The target is a helix-turn-helix protein from Pseudomonadota.

Target sequence: MVDFRDLATVKQVAVEAPFITEAKLRWWIFHAETNGLKPALIKIGGRVYIDRAEFNKWLEGQRMAPKALNDAA

Starting minibinder sequence: ESENERIFRRIEELASESGPLGDRISLAVDFLRVKKSSLTKDEIRSIREFVREGRRIAEKEKSPRIKRKQRERLRLLEELVDRMEAAQ

The two are predicted to dock like this:
């Protein structure tokens, strides 16, 4: 289910996540079929928006190693 | 008006609201508009590969009008990449 408060424009995400340039983010969107980003993209009226929650899930998937369990016991 | 801006405008004039190919062409154009310069070899190669694949997809388009628009947008996109590469 999409929460409207989670939708952002490409420029908004680039502001909120300063480790990314707008150009880099648009490059990732252009390759979304192959890099796993497509589930975070929502097209409305010919414009592409980013679901922040799904984008964060995609970022978590980019870890070079699995995150250690917080409370293994 | 620079020649690159003329090409961008022409691609927008030919825009279609239909299909994944049209959407992907627009995404490539959006990237180029923001990037402006310093395209990497990987970026150039990837967009050229997309143009080749896009031409194959456009050949299957049943509407002659839409097919012509898609072909011309892809030709202009390739010209734009060529011009940006030459300017570096």
């Amino acid at each position: 289910m999409v929460d409207f408060r989670d939708l952002a424009t490409v420029k908004q995400v680039a502001v909120e996540a300063p480790f990314i340039t707008e150009a880099k983010l648009r490059w990732w969107i252009f390759h979304a079929e192959t890099n796993g980003l497509k589930p975070a993209l929502i097209k409305i009226g010919g414009r592409v928006y980013i679901d922040r929650a799904e984008f964060n899930k995609w970022l978590e998937g980019q870890r070079m190693a699995p995150k250690a369990l917080n409370d293994a016991a | 008006e620079s020649e690159n801006e003329r090409i961008f405008r022409r691609i927008e004039e030919l825009a279609s609201e239909s299909g994944p190919l049209g959407d992907r062409i627009s995404l490539a154009v959006d990237f180029l508009r923001v990037k402006k310069s310093s395209l990497t070899k990987d970026e150039i190669r990837s967009i050229r590969e997309f143009v080749r694949e896009g031409r194959r997809i456009a050949e299957k388009e049943k509407s002659p009008r839409i097919k012509r628009k898609q072909r011309e947008r892809l030709r202009l996109l390739e010209e734009l990449v060529d011009r940006m590469e030459a300017a570096q």

All structures and binding effects here are computed rather than measured, and they may be mistaken.

## Variant 1

Are the binder mutations D23Q, E43W and F50Y together expected to enhance or reduce affinity?

They are expected to reduce it greatly. In the starting design, binder D23 forms a salt bridge with target K43, while binder E43 and F50 rest against target W27 and F30, respectively. The variant cannot be placed reliably on the target, so its contacts are unknown. Losing the charge pair may contribute, but no mutation can be singled out.

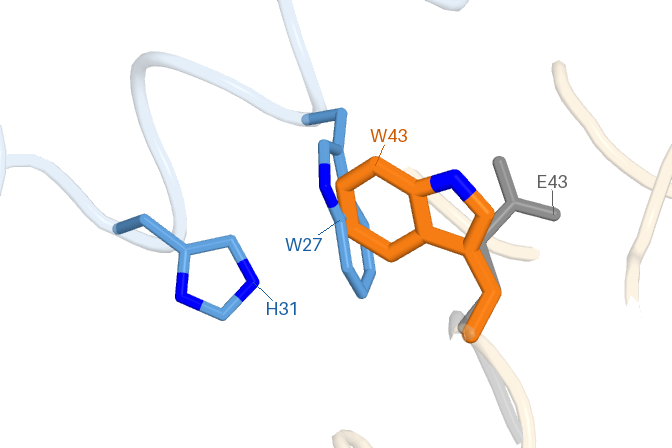
Binder E43W near target W27 and H31, overlaid on the earlier pose, with the old side chain gray, the new one orange and target residues blue. The close-ups each come from a single predicted structure, whose polar contacts are dashed; the text goes by what most predictions agree on, which may be fewer bonds.

## Variant 2

Is the F31I, E43R variant better, worse or the same as the starting design for binding?

It is predicted to be far worse. Binder F31 lies against target A23, R26 and W27, and binder E43 also touches that tryptophan. No dependable binding mode remains afterwards. Branched isoleucine may substitute poorly for a flat ring, though the charge reversal could also matter.

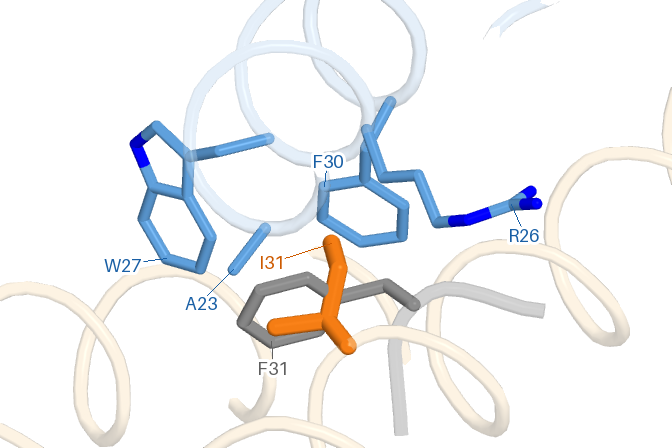
Binder F31I with target A23, R26, W27 and F30.

## Variant 3

What would you expect R24I, S46Y and I47L to do to binding strength, if anything?

The prediction is a severe weakening. Binder R24 hydrogen-bonds to the backbone of target F30, binder S46 hydrogen-bonds to target H31, and binder I47 meets target W27 and F30. The variant's placement is too uncertain to interpret, although an isoleucine side chain cannot supply arginine's hydrogen bond.

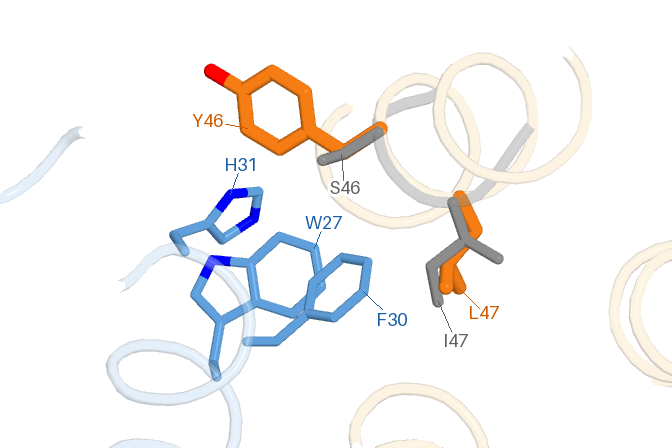
Binder S46Y and I47L, overlaid on the earlier pose, with target W27, F30 and H31.

## Variant 4

For the A15G, E43Q, S46E variant, in which direction does binding change, if at all?

Upward: predicted binding improves, and this becomes the best design so far. On binder helix 3, Q43 and E46 touch target W27 as their predecessors do, and E46 keeps the hydrogen bond to target H31. Binder loop position 15 has no lasting target contact either way, and binder I47 loses touch with target F30. Glutamate may be a better partner for histidine than serine is, but the contacts do not reveal which mutation helps.

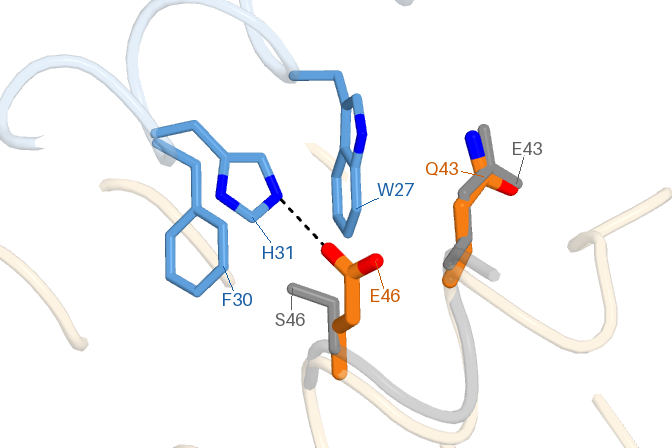
Binder S46E and E43Q with target W27, F30 and H31.

## Variant 5

With F31L, V34R and E46M added, does the binder still hold onto the target as well as before?

No, it is predicted to hold on far less well, and no credible complex emerges. Beforehand, binder F31 and V34 together cover target E22, A23, R26 and W27, while binder E46 bonds to target H31. Removing the ring, putting a positive charge near target R26 and giving up the glutamate could each be costly.

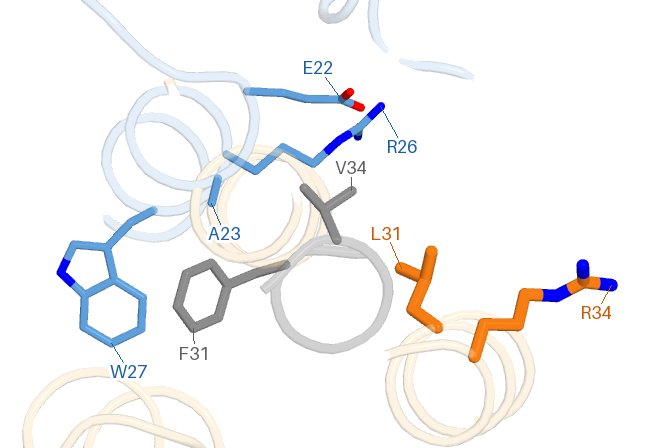
Binder F31L and V34R, overlaid on the earlier pose, with target E22, A23, R26 and W27.

## Variant 6

Does the pair S16E and A28L favour or disfavour binding?

It favours binding in the prediction, and both mutations are carried forward. Binder position 28, on helix 2, contacts target F30 as either alanine or leucine, and the larger side chain plausibly buries more of the ring. In the binder's loop, E16 now grazes target K43 and G46, whereas S16 makes no steady contact. Either mutation, or both, could supply the gain.

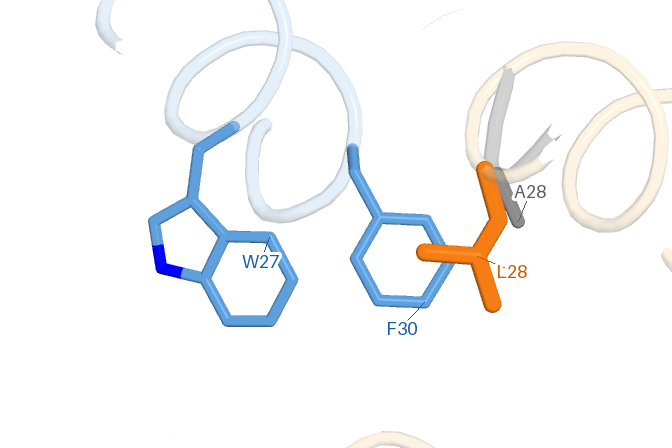
Binder A28L with target W27 and F30.

## Variant 7

Is R24F expected to be affinity-enhancing or affinity-reducing?

It is expected to be strongly reducing. Binder F24 still touches target F30 and also reaches target E33, while binder L28 gains contact with target W27. However, arginine's hydrogen bond to the backbone of target F30 disappears. Extra nonpolar contact apparently cannot replace what a long, positively charged side chain offers here.

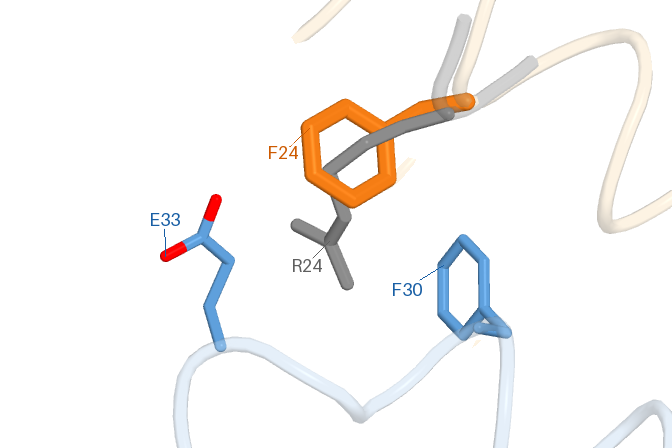
Binder R24F with target F30 and E33.

## Variant 8

Does the D23W, F31W, I47V variant bind better than, worse than or the same as the best design so far?

Worse, as modelled. Binder W23 lies against target K43 and V48 but gives up aspartate's salt bridge, and binder E16 pairs with that lysine instead. Binder W31 retains phenylalanine's neighbours and adds a hydrogen bond to the backbone of target A23. Shortening binder I47 to valine loses its contact with target W27. The losses may outweigh the gains, but the separate effects are unresolved.

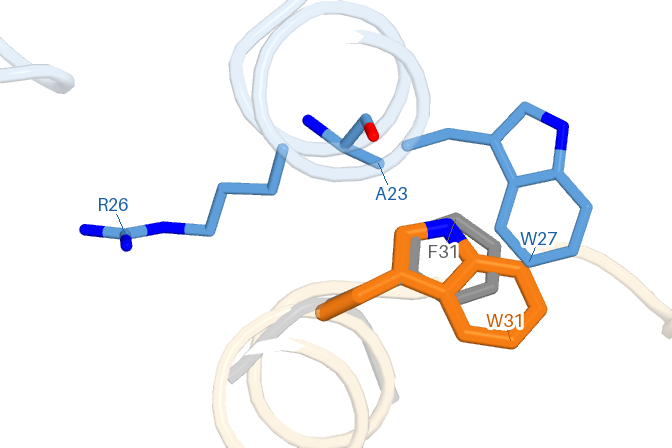
Binder F31W with target A23, R26 and W27.

## Variant 9

What, if anything, would you expect V34N to do to the strength of binding?

It is expected to weaken it. Binder V34 fits against target E22, A23 and R26, whereas asparagine keeps only R26. Binder L27 picks up target V48, evidently without compensating. A compact nonpolar group probably suits the target's alanine and the hydrocarbon stems of its charged neighbours better than an amide does.

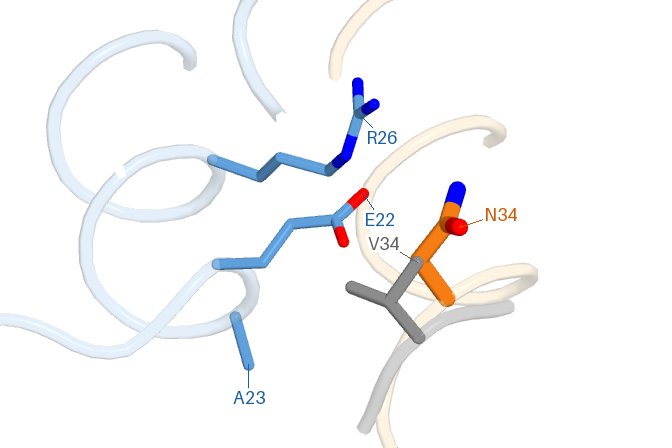
Binder V34N with target E22, A23 and R26.

## Variant 10

Which way, if any, does binding move with R24W and L28Y?

Sharply downward, according to the prediction. Binder R24 and L28 both sit against target F30, with the arginine also bonding to its backbone. The variant has no trustworthy bound arrangement. The large rings may crowd the site, although variant 7 suggests that replacing the arginine could be enough.

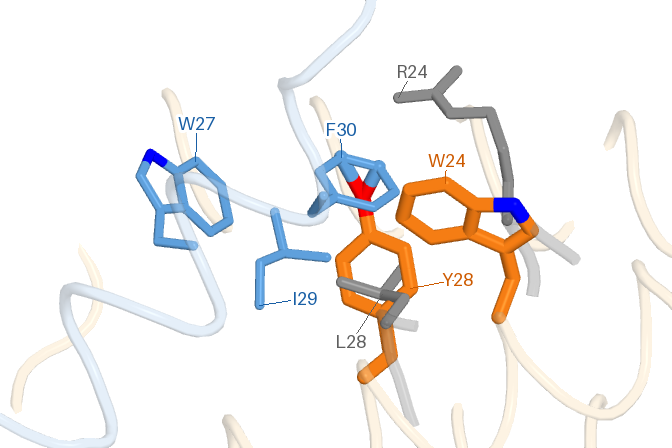
Binder L28Y and R24W with target W27, I29 and F30.

## Variant 11

Does the L27D variant hold onto the target as well as the best design so far?

Yes, it is predicted to hold on even better, so L27D is kept. On binder helix 2, aspartate touches target I29 and F30 just as leucine does. Elsewhere, binder E16 gains a salt bridge with target K43. The local contacts do not explain why a charge is favoured beside hydrophobic residues. Perhaps the smaller side chain lets the binder settle into a position that suits the loop's charge pair.

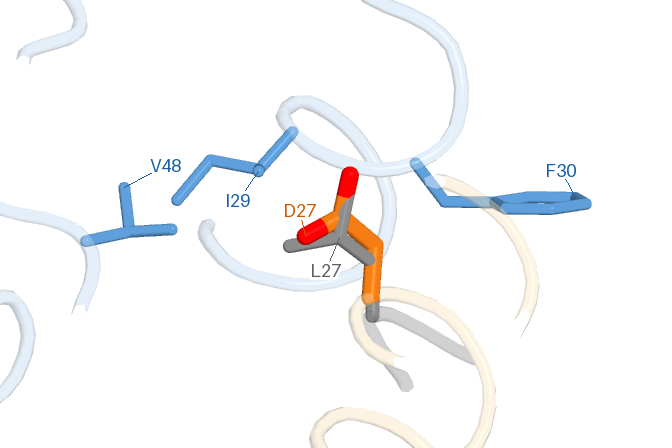
Binder L27D with target I29, F30 and V48.

## Variant 12

Does E46A favour or disfavour binding to the target?

It disfavours predicted binding. Alanine still touches target W27 but cannot make the hydrogen bond from binder E46 to target H31. Because this mutation comes alone, it supports the inference that the polar link is useful, beyond simple contact with the tryptophan.

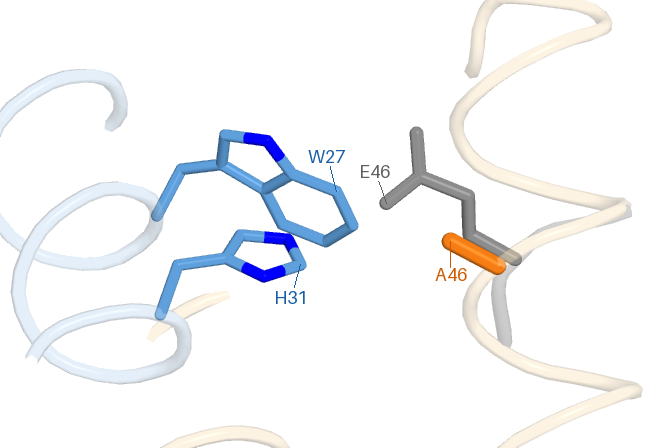
Binder E46A with target W27 and H31.

## Variant 13

Should V34F be expected to raise or lower affinity?

It is expected to lower it substantially. In the best design so far, binder V34 nestles against target E22 and A23. Phenylalanine touches target E22 and R26 but misses A23, as asparagine does in variant 9. Hydrophobicity alone therefore seems insufficient, and the side chain probably also needs to be compact.

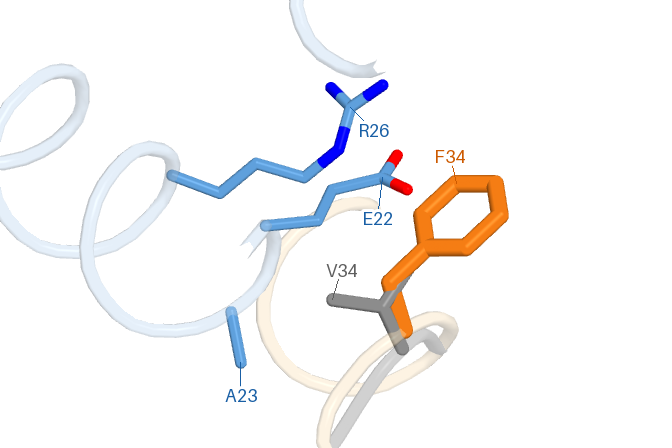
Binder V34F with target E22, A23 and R26.

## Variant 14

Is binding better, worse or the same with L28F, D30W and V34E?

It is computed to be much worse, with no convincing placement on the target. Before the change, binder L28 meets target F30, binder D30 forms a salt bridge with target R26, and binder V34 adjoins target E22 and A23. Tryptophan cannot preserve that bridge, and the new glutamate might repel target E22, but neither explanation is tested alone.

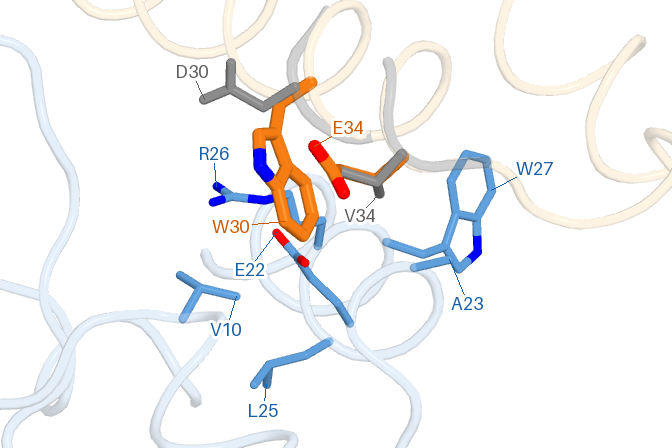
Binder V34E and D30W, overlaid on the earlier pose, with target residues including E22, A23, R26 and W27.

## Variant 15

How would you expect E16R and F50Y to affect binding strength?

They are predicted to weaken it. Binder R16 touches target G46 and hydrogen-bonds to its backbone, but glutamate's salt bridge with target K43 is gone. Binder position 50 stays against target F30 with either ring. Reversing the charge near a lysine is a plausible cause, though tyrosine's added hydroxyl cannot be ruled out.

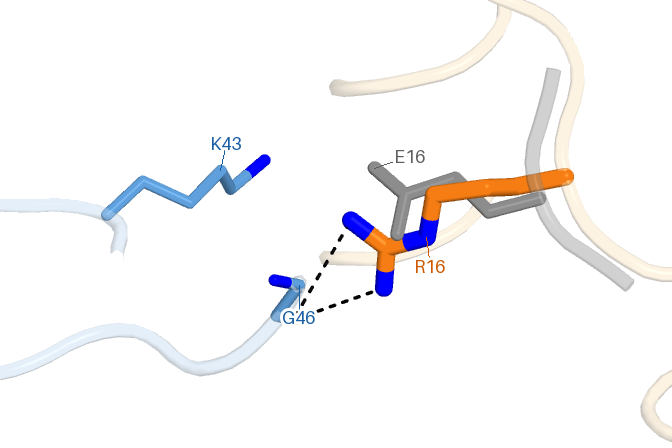
Binder E16R with target K43 and G46.

## Variant 16

For the D23E, V34N, E46K variant, what is the direction of any change in binding?

Downward: modelled binding deteriorates greatly. Binder E23 only brushes target K43, and the salt bridges from binder positions 23 and 16 both vanish. Binder N34 contacts target R26 in place of A23, and binder K46 stays beside target W27 without bonding to H31. V34N is already unfavourable alone in variant 9, and the lost polar links probably add to the cost. Even a mutation that preserves charge may spoil a salt bridge's geometry.

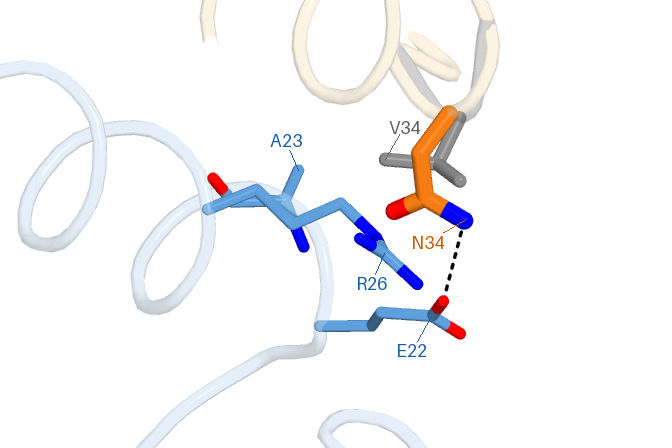
Binder V34N with target E22, A23 and R26.

## Variant 17

Does the binder keep its hold on the target with V34K and Q43W?

No, its predicted hold is far weaker. Binder V34 contacts target E22 and A23, and binder Q43 contacts target W27, but their replacements cannot be located with confidence. Lysine might look like a partner for target E22, yet the result fits a preference for something small and nonpolar there. The tryptophan's bulk may also interfere.

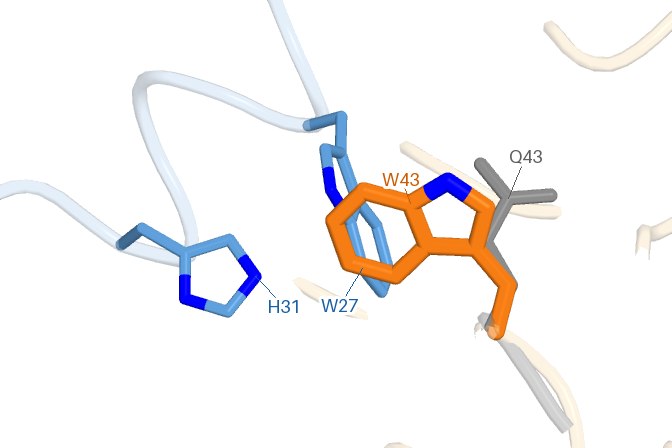
Binder Q43W, overlaid on the earlier pose, with target W27 and H31.

## Variant 18

Is F31L on its own favourable or unfavourable for binding?

It is predicted to be highly unfavourable. Binder L31 touches target A23, R26 and W27, just as phenylalanine does, so the contact partners do not explain the drop. A broad aromatic face presumably fits against the target's arginine and tryptophan better than a branched aliphatic group does. This mutation could also account for much of the loss in variant 5.

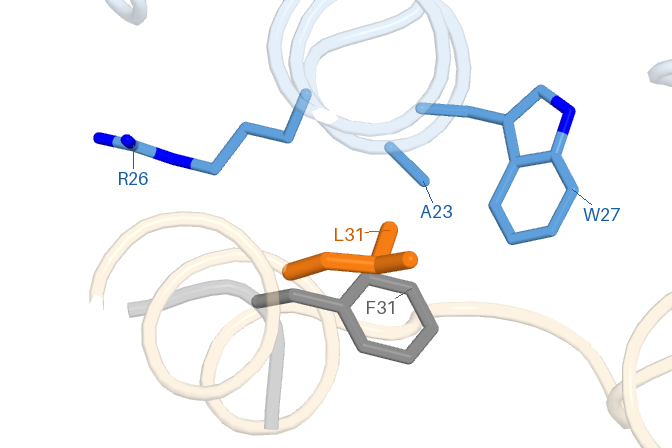
Binder F31L with target A23, R26 and W27.

## Variant 19

Is R24S expected to enhance or reduce affinity?

A large reduction is expected. In the best design so far, binder R24 lies along target F30, although its earlier backbone hydrogen bond is no longer seen. With serine, no reliable complex is obtained. This suggests that arginine's reach or charge matters beyond that hydrogen bond.

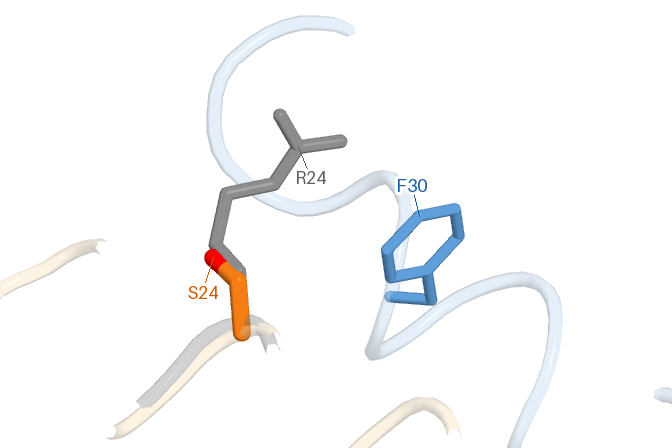
Binder R24S, overlaid on the earlier pose, with target F30.

## What the target wants

The best design overall is variant 11, which carries A15G, S16E, L27D, A28L, E43Q and S46E. It is predicted to bind far better than the starting design, and its interface is modelled with confidence.

Final sequence: ESENERIFRRIEELGEESGPLGDRISDLVDFLRVKKSSLTKDQIREIREFVREGRRIAEKEKSPRIKRKQRERLRLLEELVDRMEAAQ

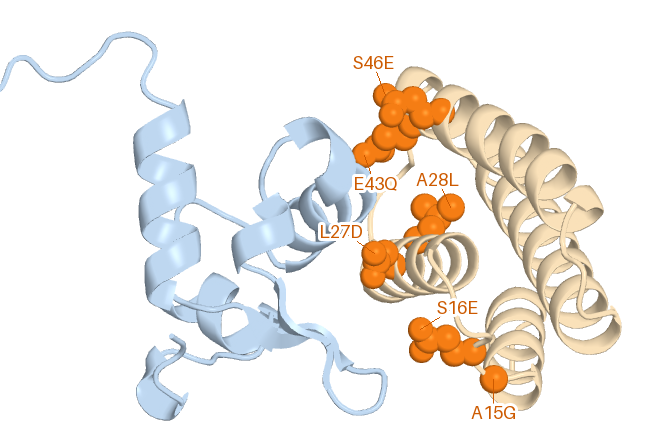
The whole final complex, with the target pale blue, the binder pale orange and side chains that differ from the start as orange spheres.

The predictions favour a binder whose helices 2 and 3 cover target W27 and F30 and the neighbouring surface around A23. The clearest preferences come from single mutations on binder helix 2: a long, charged arginine at 24, an aromatic phenylalanine at 31 and a compact, nonpolar valine at 34. Aspartate is also preferred to leucine at binder position 27, possibly for indirect reasons. Binder L28 and F50 add nonpolar cover for target F30, and binder Q43 and I47 lie against target W27, though none of these is tested alone.

Around this core, the predictions favour acidic binder residues: E16 and D23 paired with target K43, D30 paired with target R26, and E46 hydrogen-bonded to target H31. Of these, only E46 is supported by an isolated mutation.

The predictions argue against replacing binder R24, making position 31 aliphatic, putting bulky or polar groups at 34, or giving up the acidic partners. Every variant that introduces a new aromatic side chain fares worse, although most carry other mutations too, so the target's exposed rings appear to call for a close fit more than for extra bulk.